The target is a DUF4890 domain-containing protein from Bacteroidota, and the sequence used may be a single domain of it. Its site is a helical surface rich in lysine and arginine, interspersed with tyrosines and a few acidic residues.

Target sequence: MRKKILLLTAFSFVFSNMSFAQNFERVVRQQKASINSIYKKKRIAQREYYKLMDEQHVIGNTIKKYKRDGYFSPEEKNKIAAKQRRAADRIRRYQRNRERY

Starting binder, a 125-residue nanobody: DVQLVESGGGLVQPGGSLRLSCAASGRTFSDDFMGWFRQAPGKAREFVVAIEGRRSYDDAVSLEGRFTISRDNAKNTVYLQINSLRPEDTAVYYCASVSRDDGGNIFEEEDYDYWGQGTLVTVSS

Structure prediction before any mutation:
Amino acid sequence: MRKKILLLTAFSFVFSNMSFAQNFERVVRQQKASINSIYKKKRIAQREYYKLMDEQHVIGNTIKKYKRDGYFSPEEKNKIAAKQRRAADRIRRYQRNRERY
Amino acid sequence: DVQLVESGGGLVQPGGSLRLSCAASGRTFSDDFMGWFRQAPGKAREFVVAIEGRRSYDDAVSLEGRFTISRDNAKNTVYLQINSLRPEDTAVYYCASVSRDDGGNIFEEEDYDYWGQGTLVTVSS
């Protein structure tokens, strides 16, 4: 009985960590799609496109690093979420400001 | 404590060249994002160039390739080579760093945790 409970808890913990990584990776894909879309619509300049895509590259590499450790700490989750929030804000800001300076 | 100390600023003539240094202490920063920013009188601080590993990042549209970043890991030092200096390059130049894990958008000053005090470059008119 104890072994079954421990197994279920350990399986649930591992599954939960994989689910967080999949969600973060989905947001990277969604933000890249947004950046491509607004670039095609000429809402951002080429320079702004590369800046936003470079940011997505850094976020993606951080997710891969944290995933390979096999443990997504609360601090690591918060860092990724904060990076993705800032990226979303920049996608919006760059459309309003368009790099003119 | 992490410290970044810029040096090599001064008065130069238009068309000249200058090499700025940023000496880091308190940690090894070979895996950090390292950047150079500048602030001209009365203007916002702006991105110049950054380096991570062997890859440099610049704003080629605004700087025309006149700014080259390099690093010497043995000396824990980053350099900024400025060529073909113009009066509009007059500014305080700042070195900044952030660990790879904490960095995000290397073009935005808000993503850098450690800053030097700056070194003044004056290009005579």
């Amino acid at each position: 009985m104890r072994k079954k409970i421990l197994l279920l808890t350990a399986f649930s913990f591992v599954f939960s960590n994989m689910s967080f990584a999949q969600n973060f990776e989905r947001v990277v894909r969604q933000q890249k799609a947004s950046i491509n879309s607004i670039y095609k619509k000429k809402r951002i300049a080429q320079r702004e496109y590369y800046k936003l895509m470079d940011e997505q590259h850094v976020i993606g590499n951080t997710i891969k690093k944290y995933k390979r450790d096999g443990y997504f700490s609360p601090e690591e989750k918060n860092k990724i979420a904060a990076k993705q929030r800032r990226a979303a804000d920049r996608i919006r800001r760059y459309q309003r400001n368009r790099e003119r300076y | 404590d992490v410290q970044l100390v810029e040096s090599g600023g001064g008065l130069v003539q238009p068309g000249g060249s200058l090499r700025l240094s940023c000496a880091a202490s308190g940690r090894t920063f070979s895996d950090d994002f390292m950047g150079w920013f500048r602030q001209a009188p009365g203007k916002a601080r702006e991105f110049v160039v950054a380096i991570e590993g062997r890859r440099s990042y610049d704003d080629a549209v605004s700087l025309e390739g006149r700014f080259t970043i390099s690093r010497d890991n043995a000396k824990n030092t980053v350099y900024l080579q400025i060529n073909s200096l113009r009066p509009e390059d007059t500014a305080v130049y700042y070195c900044a760093s952030v660990s790879r894990d904490d960095g995000g958008n290397i073009f935005e000053e808000e993503d850098y945790d450690y800053w030097g005090q700056g070194t003044l470059v004056t290009v005579s008119s």

All structures and binding effects described here were predicted by computation, and none was measured. Residues are numbered sequentially along each chain, not by an antibody scheme. Each step was compared with the parent sequence, meaning the best design up to that point.

The first step, p.Asp59Arg + p.Gly103Asn, lowered predicted affinity. It reversed a charge in the binder's CDR2 loop and added a side chain to a CDR3 glycine. Neither the starting nanobody nor this variant could be placed reliably on the target, so no contacts explain the result.

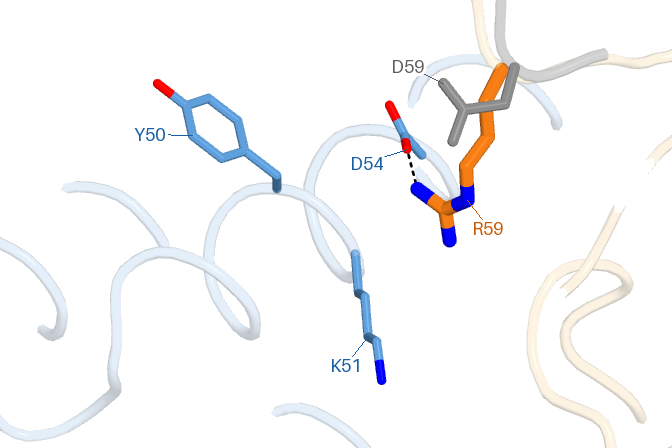
The p.Asp59Arg change near target Tyr50, Lys51 and Asp54, with the old binder laid onto the new pose (old side chain gray, new one orange, target residues blue). Throughout, dashed lines are the polar contacts of just the one model drawn; the description keeps to bonds found in a majority of the models.

With p.Arg55Lys, predicted binding was improved, and the variant became the parent sequence. Lysine kept the positive charge at this CDR2 position with a smaller end group. It made no consistent target contact in this model, leaving the gain unexplained.

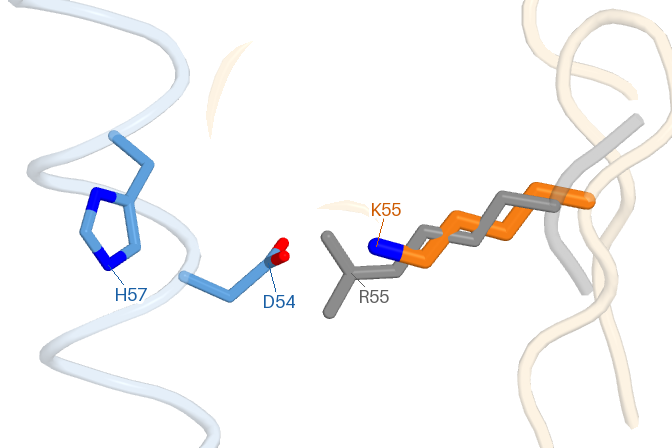
The p.Arg55Lys change beside target Asp54 and His57.

The CDR3 pair p.Asn105Tyr + p.Asp111Met was predicted to bind far worse. Binder Asn105 had hydrogen-bonded to target Glu55 and rested against both Glu55 and Arg90, while binder Asp111 had formed salt bridges with target Arg86 and Arg90. The variant had no dependable binding position. A bulky ring may not fit where asparagine did, and methionine cannot form salt bridges.

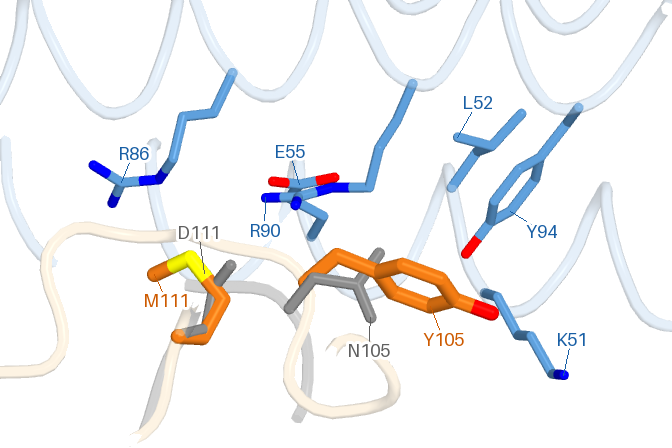
The p.Asn105Tyr + p.Asp111Met variant laid onto the parent's pose, with target Glu55, Arg86, Arg90 and Tyr94.

Predicted affinity was much lower after p.Ile106Gly + p.Asp111Glu, and the binder's placement became uncertain. Its Ile106 had only grazed target Asp54, and glutamate preserved the charge at 111. Glycine may have loosened the loop, or the longer acid may have suited the target arginines poorly.

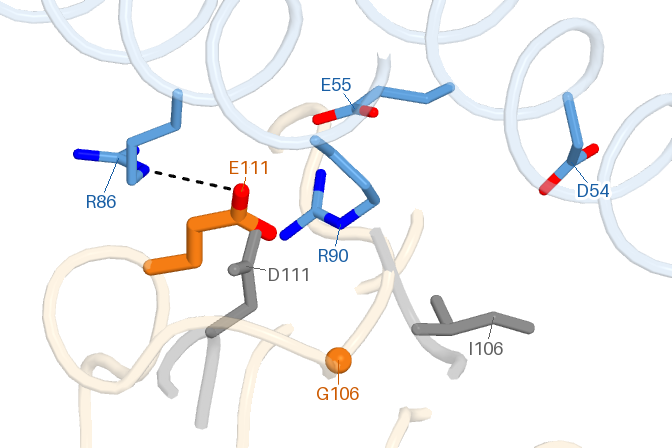
The p.Ile106Gly + p.Asp111Glu changes with target Asp54, Glu55, Arg86 and Arg90.

On its own, p.Asp111Ser greatly reduced predicted binding and left no reliable complex. Binder Asp111 had sat near the like charge of target Glu55, so a neutral residue might have eased repulsion. This isolated change suggests that the bridges to target Arg86 and Arg90 outweighed that cost.

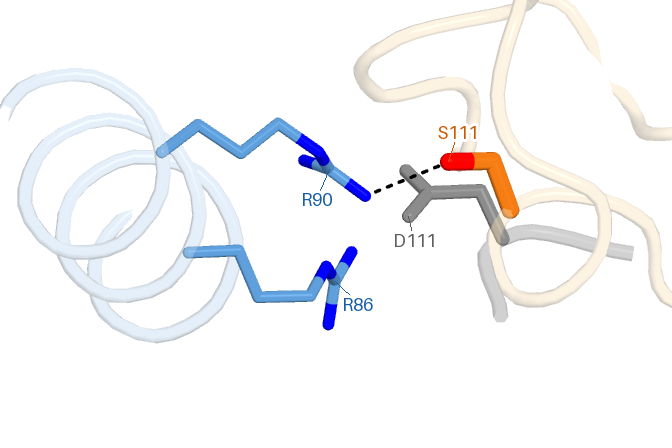
The p.Asp111Ser change facing target Arg86 and Arg90.

By the model, p.Gly104Arg + p.Asp111Ser made the nanobody far less likely to bind, with no clear docking position. Binder Gly104 had brushed target Glu55, Val58 and Lys83. An arginine there could in principle pair with Glu55, but it did not rescue the serine change, and its own effect cannot be separated.

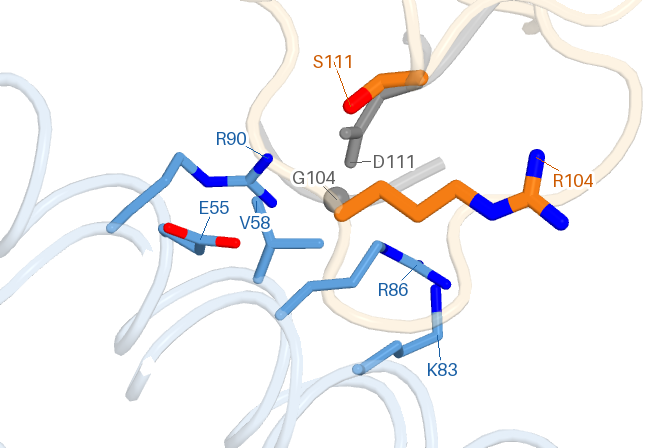
The p.Gly104Arg + p.Asp111Ser variant laid onto the parent's pose, with target Glu55, Val58, Lys83, Arg86 and Arg90.

The step p.Glu52Tyr + p.Phe107Trp gave much higher predicted affinity, and both changes joined Lys55 in the parent sequence. In CDR3, Phe107 had lain against target Lys51 and Asp54, and the larger tryptophan also reached target Tyr50. Elsewhere, binder Glu110 gained packing against target Arg90, and binder Asp111 against target Arg86. A broader ring plausibly covered the helix better. CDR2 position 52 made no lasting contact before or after, but it could have influenced loop shape, so neither change can take sole credit.

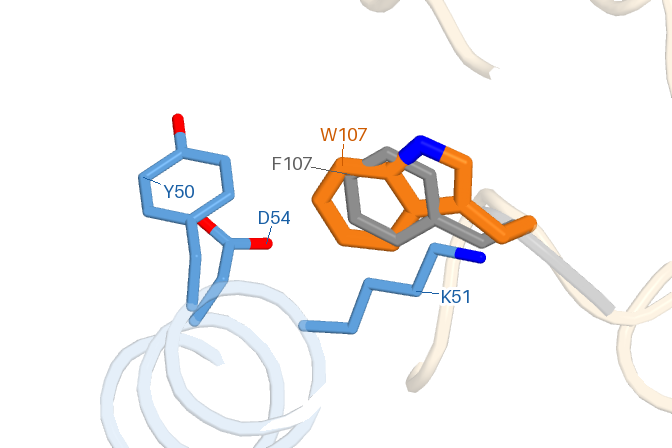
The p.Phe107Trp change with target Tyr50, Lys51 and Asp54.

Next, p.Asp101Asn + p.Asp102Phe sharply reduced predicted binding. These CDR3 aspartates had formed salt bridges with target Lys65 and Lys79, respectively, and each had a backbone hydrogen bond with target Lys83. The variant could not be placed with confidence, probably because two neutral residues left this lysine cluster without its acidic partners.

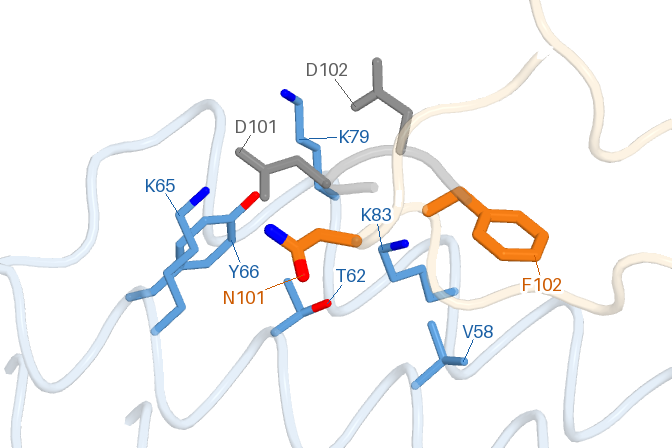
The p.Asp101Asn + p.Asp102Phe variant laid onto the parent's pose, with target Lys65, Lys79 and Lys83.

The single change p.Asn105Gly was predicted to bind far worse, without a settled orientation. In this parent sequence, Asn105 had hydrogen-bonded to target Glu55 and Tyr94 while packing against Glu55 and Arg90. Glycine likely gave up those interactions and made the loop more flexible as well.

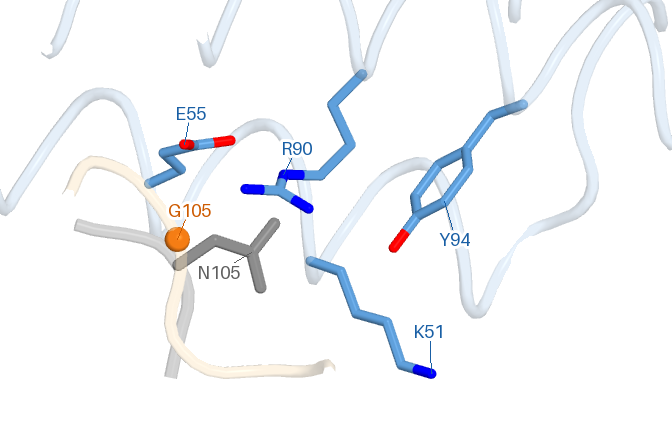
The p.Asn105Gly change among target Lys51, Glu55, Arg90 and Tyr94.

For p.Phe33Val + p.Tyr57Trp, predicted affinity was lower. CDR1 position 33 had no stable target contact with either residue. In CDR2, Tyr57 had skimmed target Asp54, whereas tryptophan hydrogen-bonded to target Tyr50. Meanwhile, binder Asp111 lost its packing against target Arg86. That loss, or poorer internal support from the smaller valine, may have outweighed the new bond.

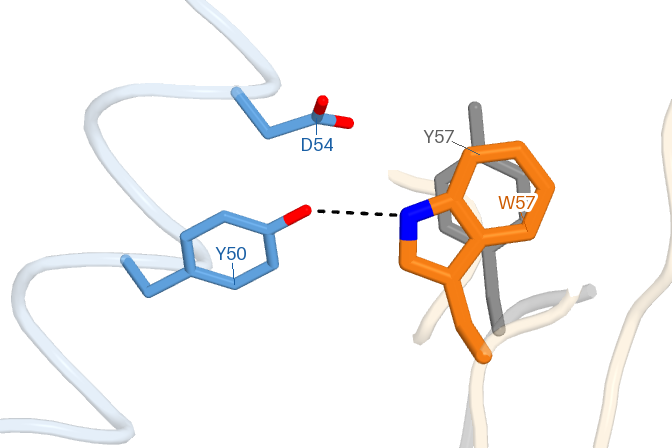
The p.Tyr57Trp change near target Tyr50 and Asp54.

Introducing p.Gly104Tyr made binding much less likely, by the model, and no trustworthy pose emerged. The glycine had made only light contact with target Glu55, Val58 and Lys83, but light contact need not mean spare room. The ring may have crowded the helices, or the loop may need glycine's backbone freedom.

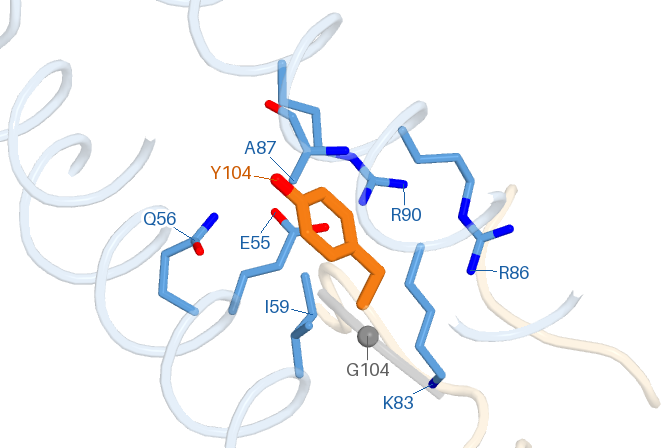
The p.Gly104Tyr variant laid onto the parent's pose, with target Glu55, Lys83, Arg86 and Arg90.

After p.Asp102Glu + p.Gly103Ala, predicted binding was strongly reduced. Binder Glu102 kept the salt bridge to target Lys79, and Ala103 kept a backbone hydrogen bond with target Lys83. However, binder positions 101 and 102 both lost their backbone bonds with Lys83, and Asp111 no longer packed against target Arg86. A new bridge from binder Glu110 to target Arg93 did not compensate. Even these small additions seem to have disturbed the loop's fit around Lys83.

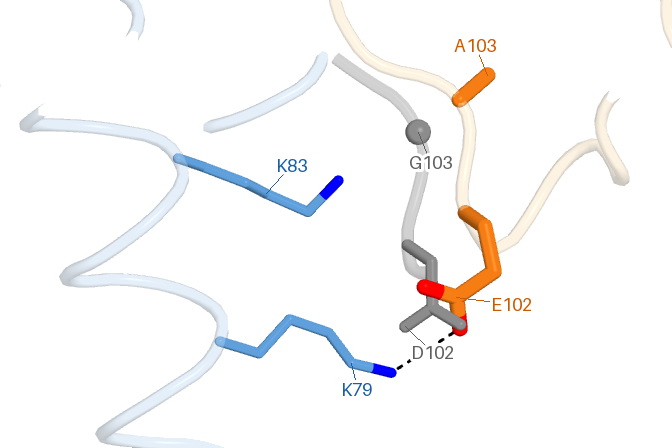
The p.Asp102Glu + p.Gly103Ala changes beside target Lys79 and Lys83.

The combination p.Gly103Gln + p.Trp107Glu had far lower predicted affinity and no well-defined placement. Glutamine added bulk where the binder's backbone had bonded with target Lys83. Glutamate replaced the ring that had covered target Tyr50, Lys51 and Asp54, and it may have been repelled by that aspartate. Either change could be responsible.

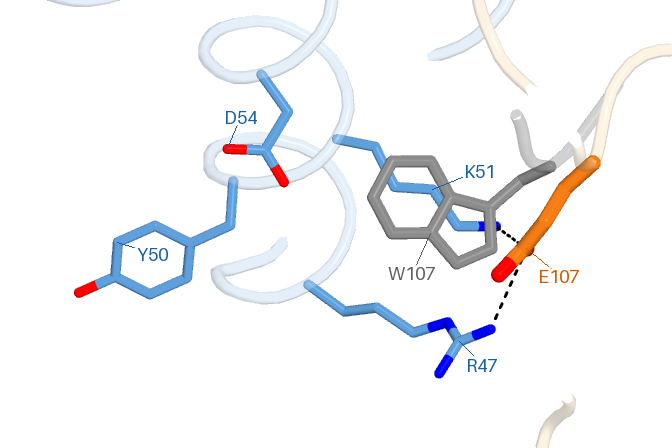
The p.Trp107Glu change with target Arg47, Tyr50, Lys51 and Asp54.

With p.Trp107Phe + p.Asp111Glu, the nanobody was predicted to bind much worse. Phenylalanine touched the same three target residues as tryptophan, and Glu111 still bridged target Arg86 and Arg90. Its packing moved from Arg86 to Arg90, while binder Glu110 lost its own packing there. Binder Asp101, Asp102 and Glu110 even gained polar contacts with target Tyr66, Arg86 and Arg93, respectively. The contacts do not readily explain so large a drop, although ring area or acid length may matter.

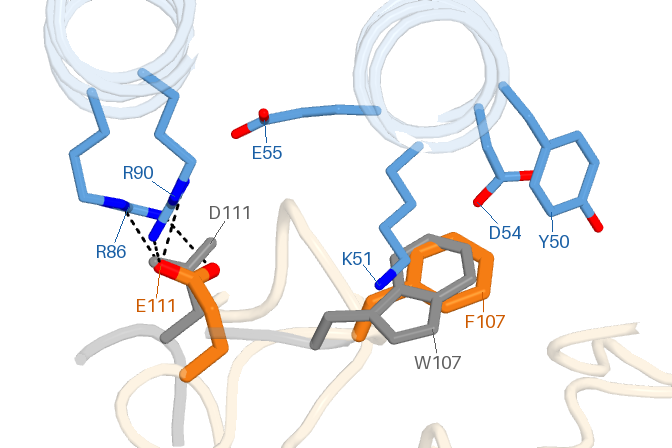
The p.Trp107Phe + p.Asp111Glu changes with target Tyr50, Lys51, Asp54, Arg86 and Arg90.

Predicted binding was greatly reduced by p.Asp59Glu + p.Asp101Tyr, which left the arrangement of the complex in doubt. Binder Asp59 had formed salt bridges with target Arg47 and Lys51, and glutamate kept the charge but altered its reach. Tyrosine removed the acid paired with target Lys65, a plausible cause that was not tested alone.

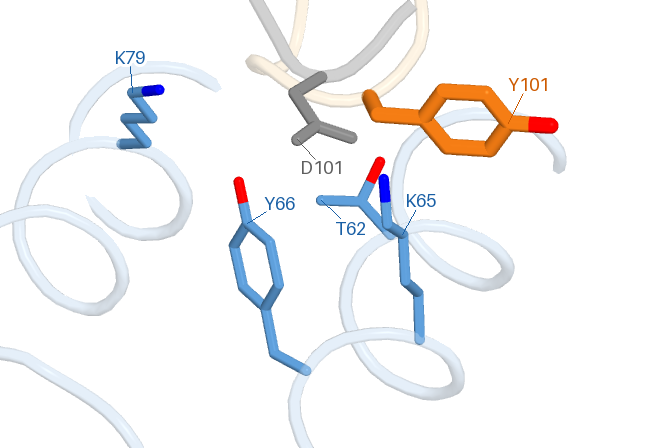
The p.Asp101Tyr change, with the variant laid onto the parent's pose, near target Thr62, Lys65, Tyr66 and Lys79.

The step p.Asp59Trp + p.Glu108Ile gave much lower predicted affinity and no convincing pose. In CDR3, Glu108 had bridged to target Arg93, hydrogen-bonded to Tyr94 and packed against Arg90 and Tyr94. Replacing both it and binder Asp59 with hydrophobic residues presumably removed charge pairing at two separate basic patches.

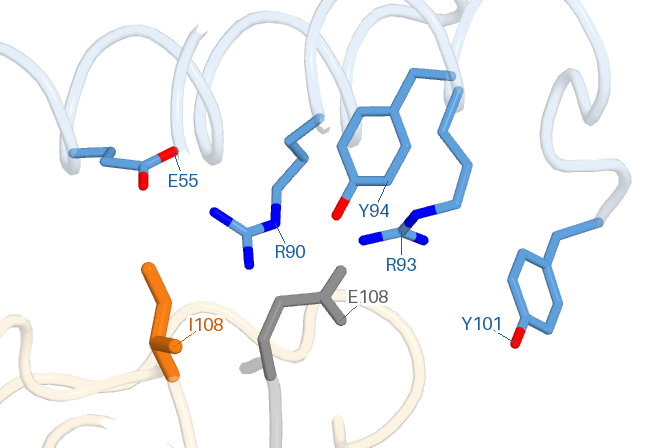
The p.Glu108Ile change near target Arg90, Arg93 and Tyr94.

The best design overall carried p.Glu52Tyr + p.Arg55Lys + p.Phe107Trp. It was predicted to bind far better than the start, with a confidently modelled interface in which binder Lys55 now hydrogen-bonded to target Tyr50.

Final sequence: DVQLVESGGGLVQPGGSLRLSCAASGRTFSDDFMGWFRQAPGKAREFVVAIYGRKSYDDAVSLEGRFTISRDNAKNTVYLQINSLRPEDTAVYYCASVSRDDGGNIWEEEDYDYWGQGTLVTVSS

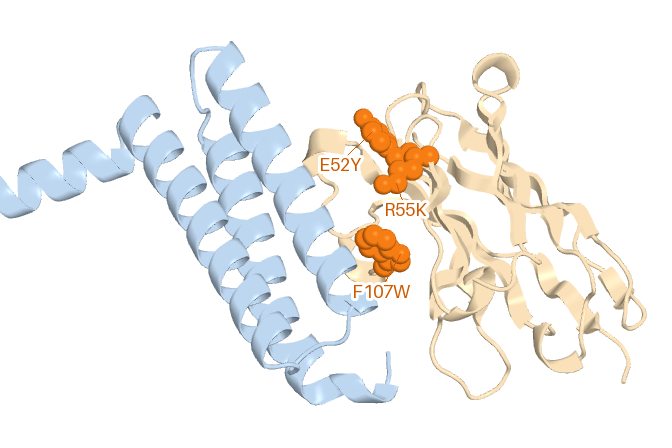
The whole final complex, with the target pale blue, the binder pale orange and the side chains that differ from the start as orange spheres.

For this target, the predictions favored an acidic CDR3 fitted closely to the basic helices. Binder Asp101 and Asp102 met target Lys65 and Lys79, while binder Glu108, Glu110 and Asp111 engaged the target's Arg86, Arg90 and Arg93 cluster. Asp59 in CDR2 added pairing with target Arg47 and Lys51. Single changes gave the clearest support for the binder's aspartate at 111, small hydrogen-bonding asparagine at 105, glycine at 104 and lysine at 55. Paired changes also favored glycine at 103 and a broad tryptophan ring at 107, accompanied by Tyr52. The predictions argued against neutralizing the interface acids, adding bulk at the two glycines, or assuming that glutamate can replace aspartate simply because the charge is the same.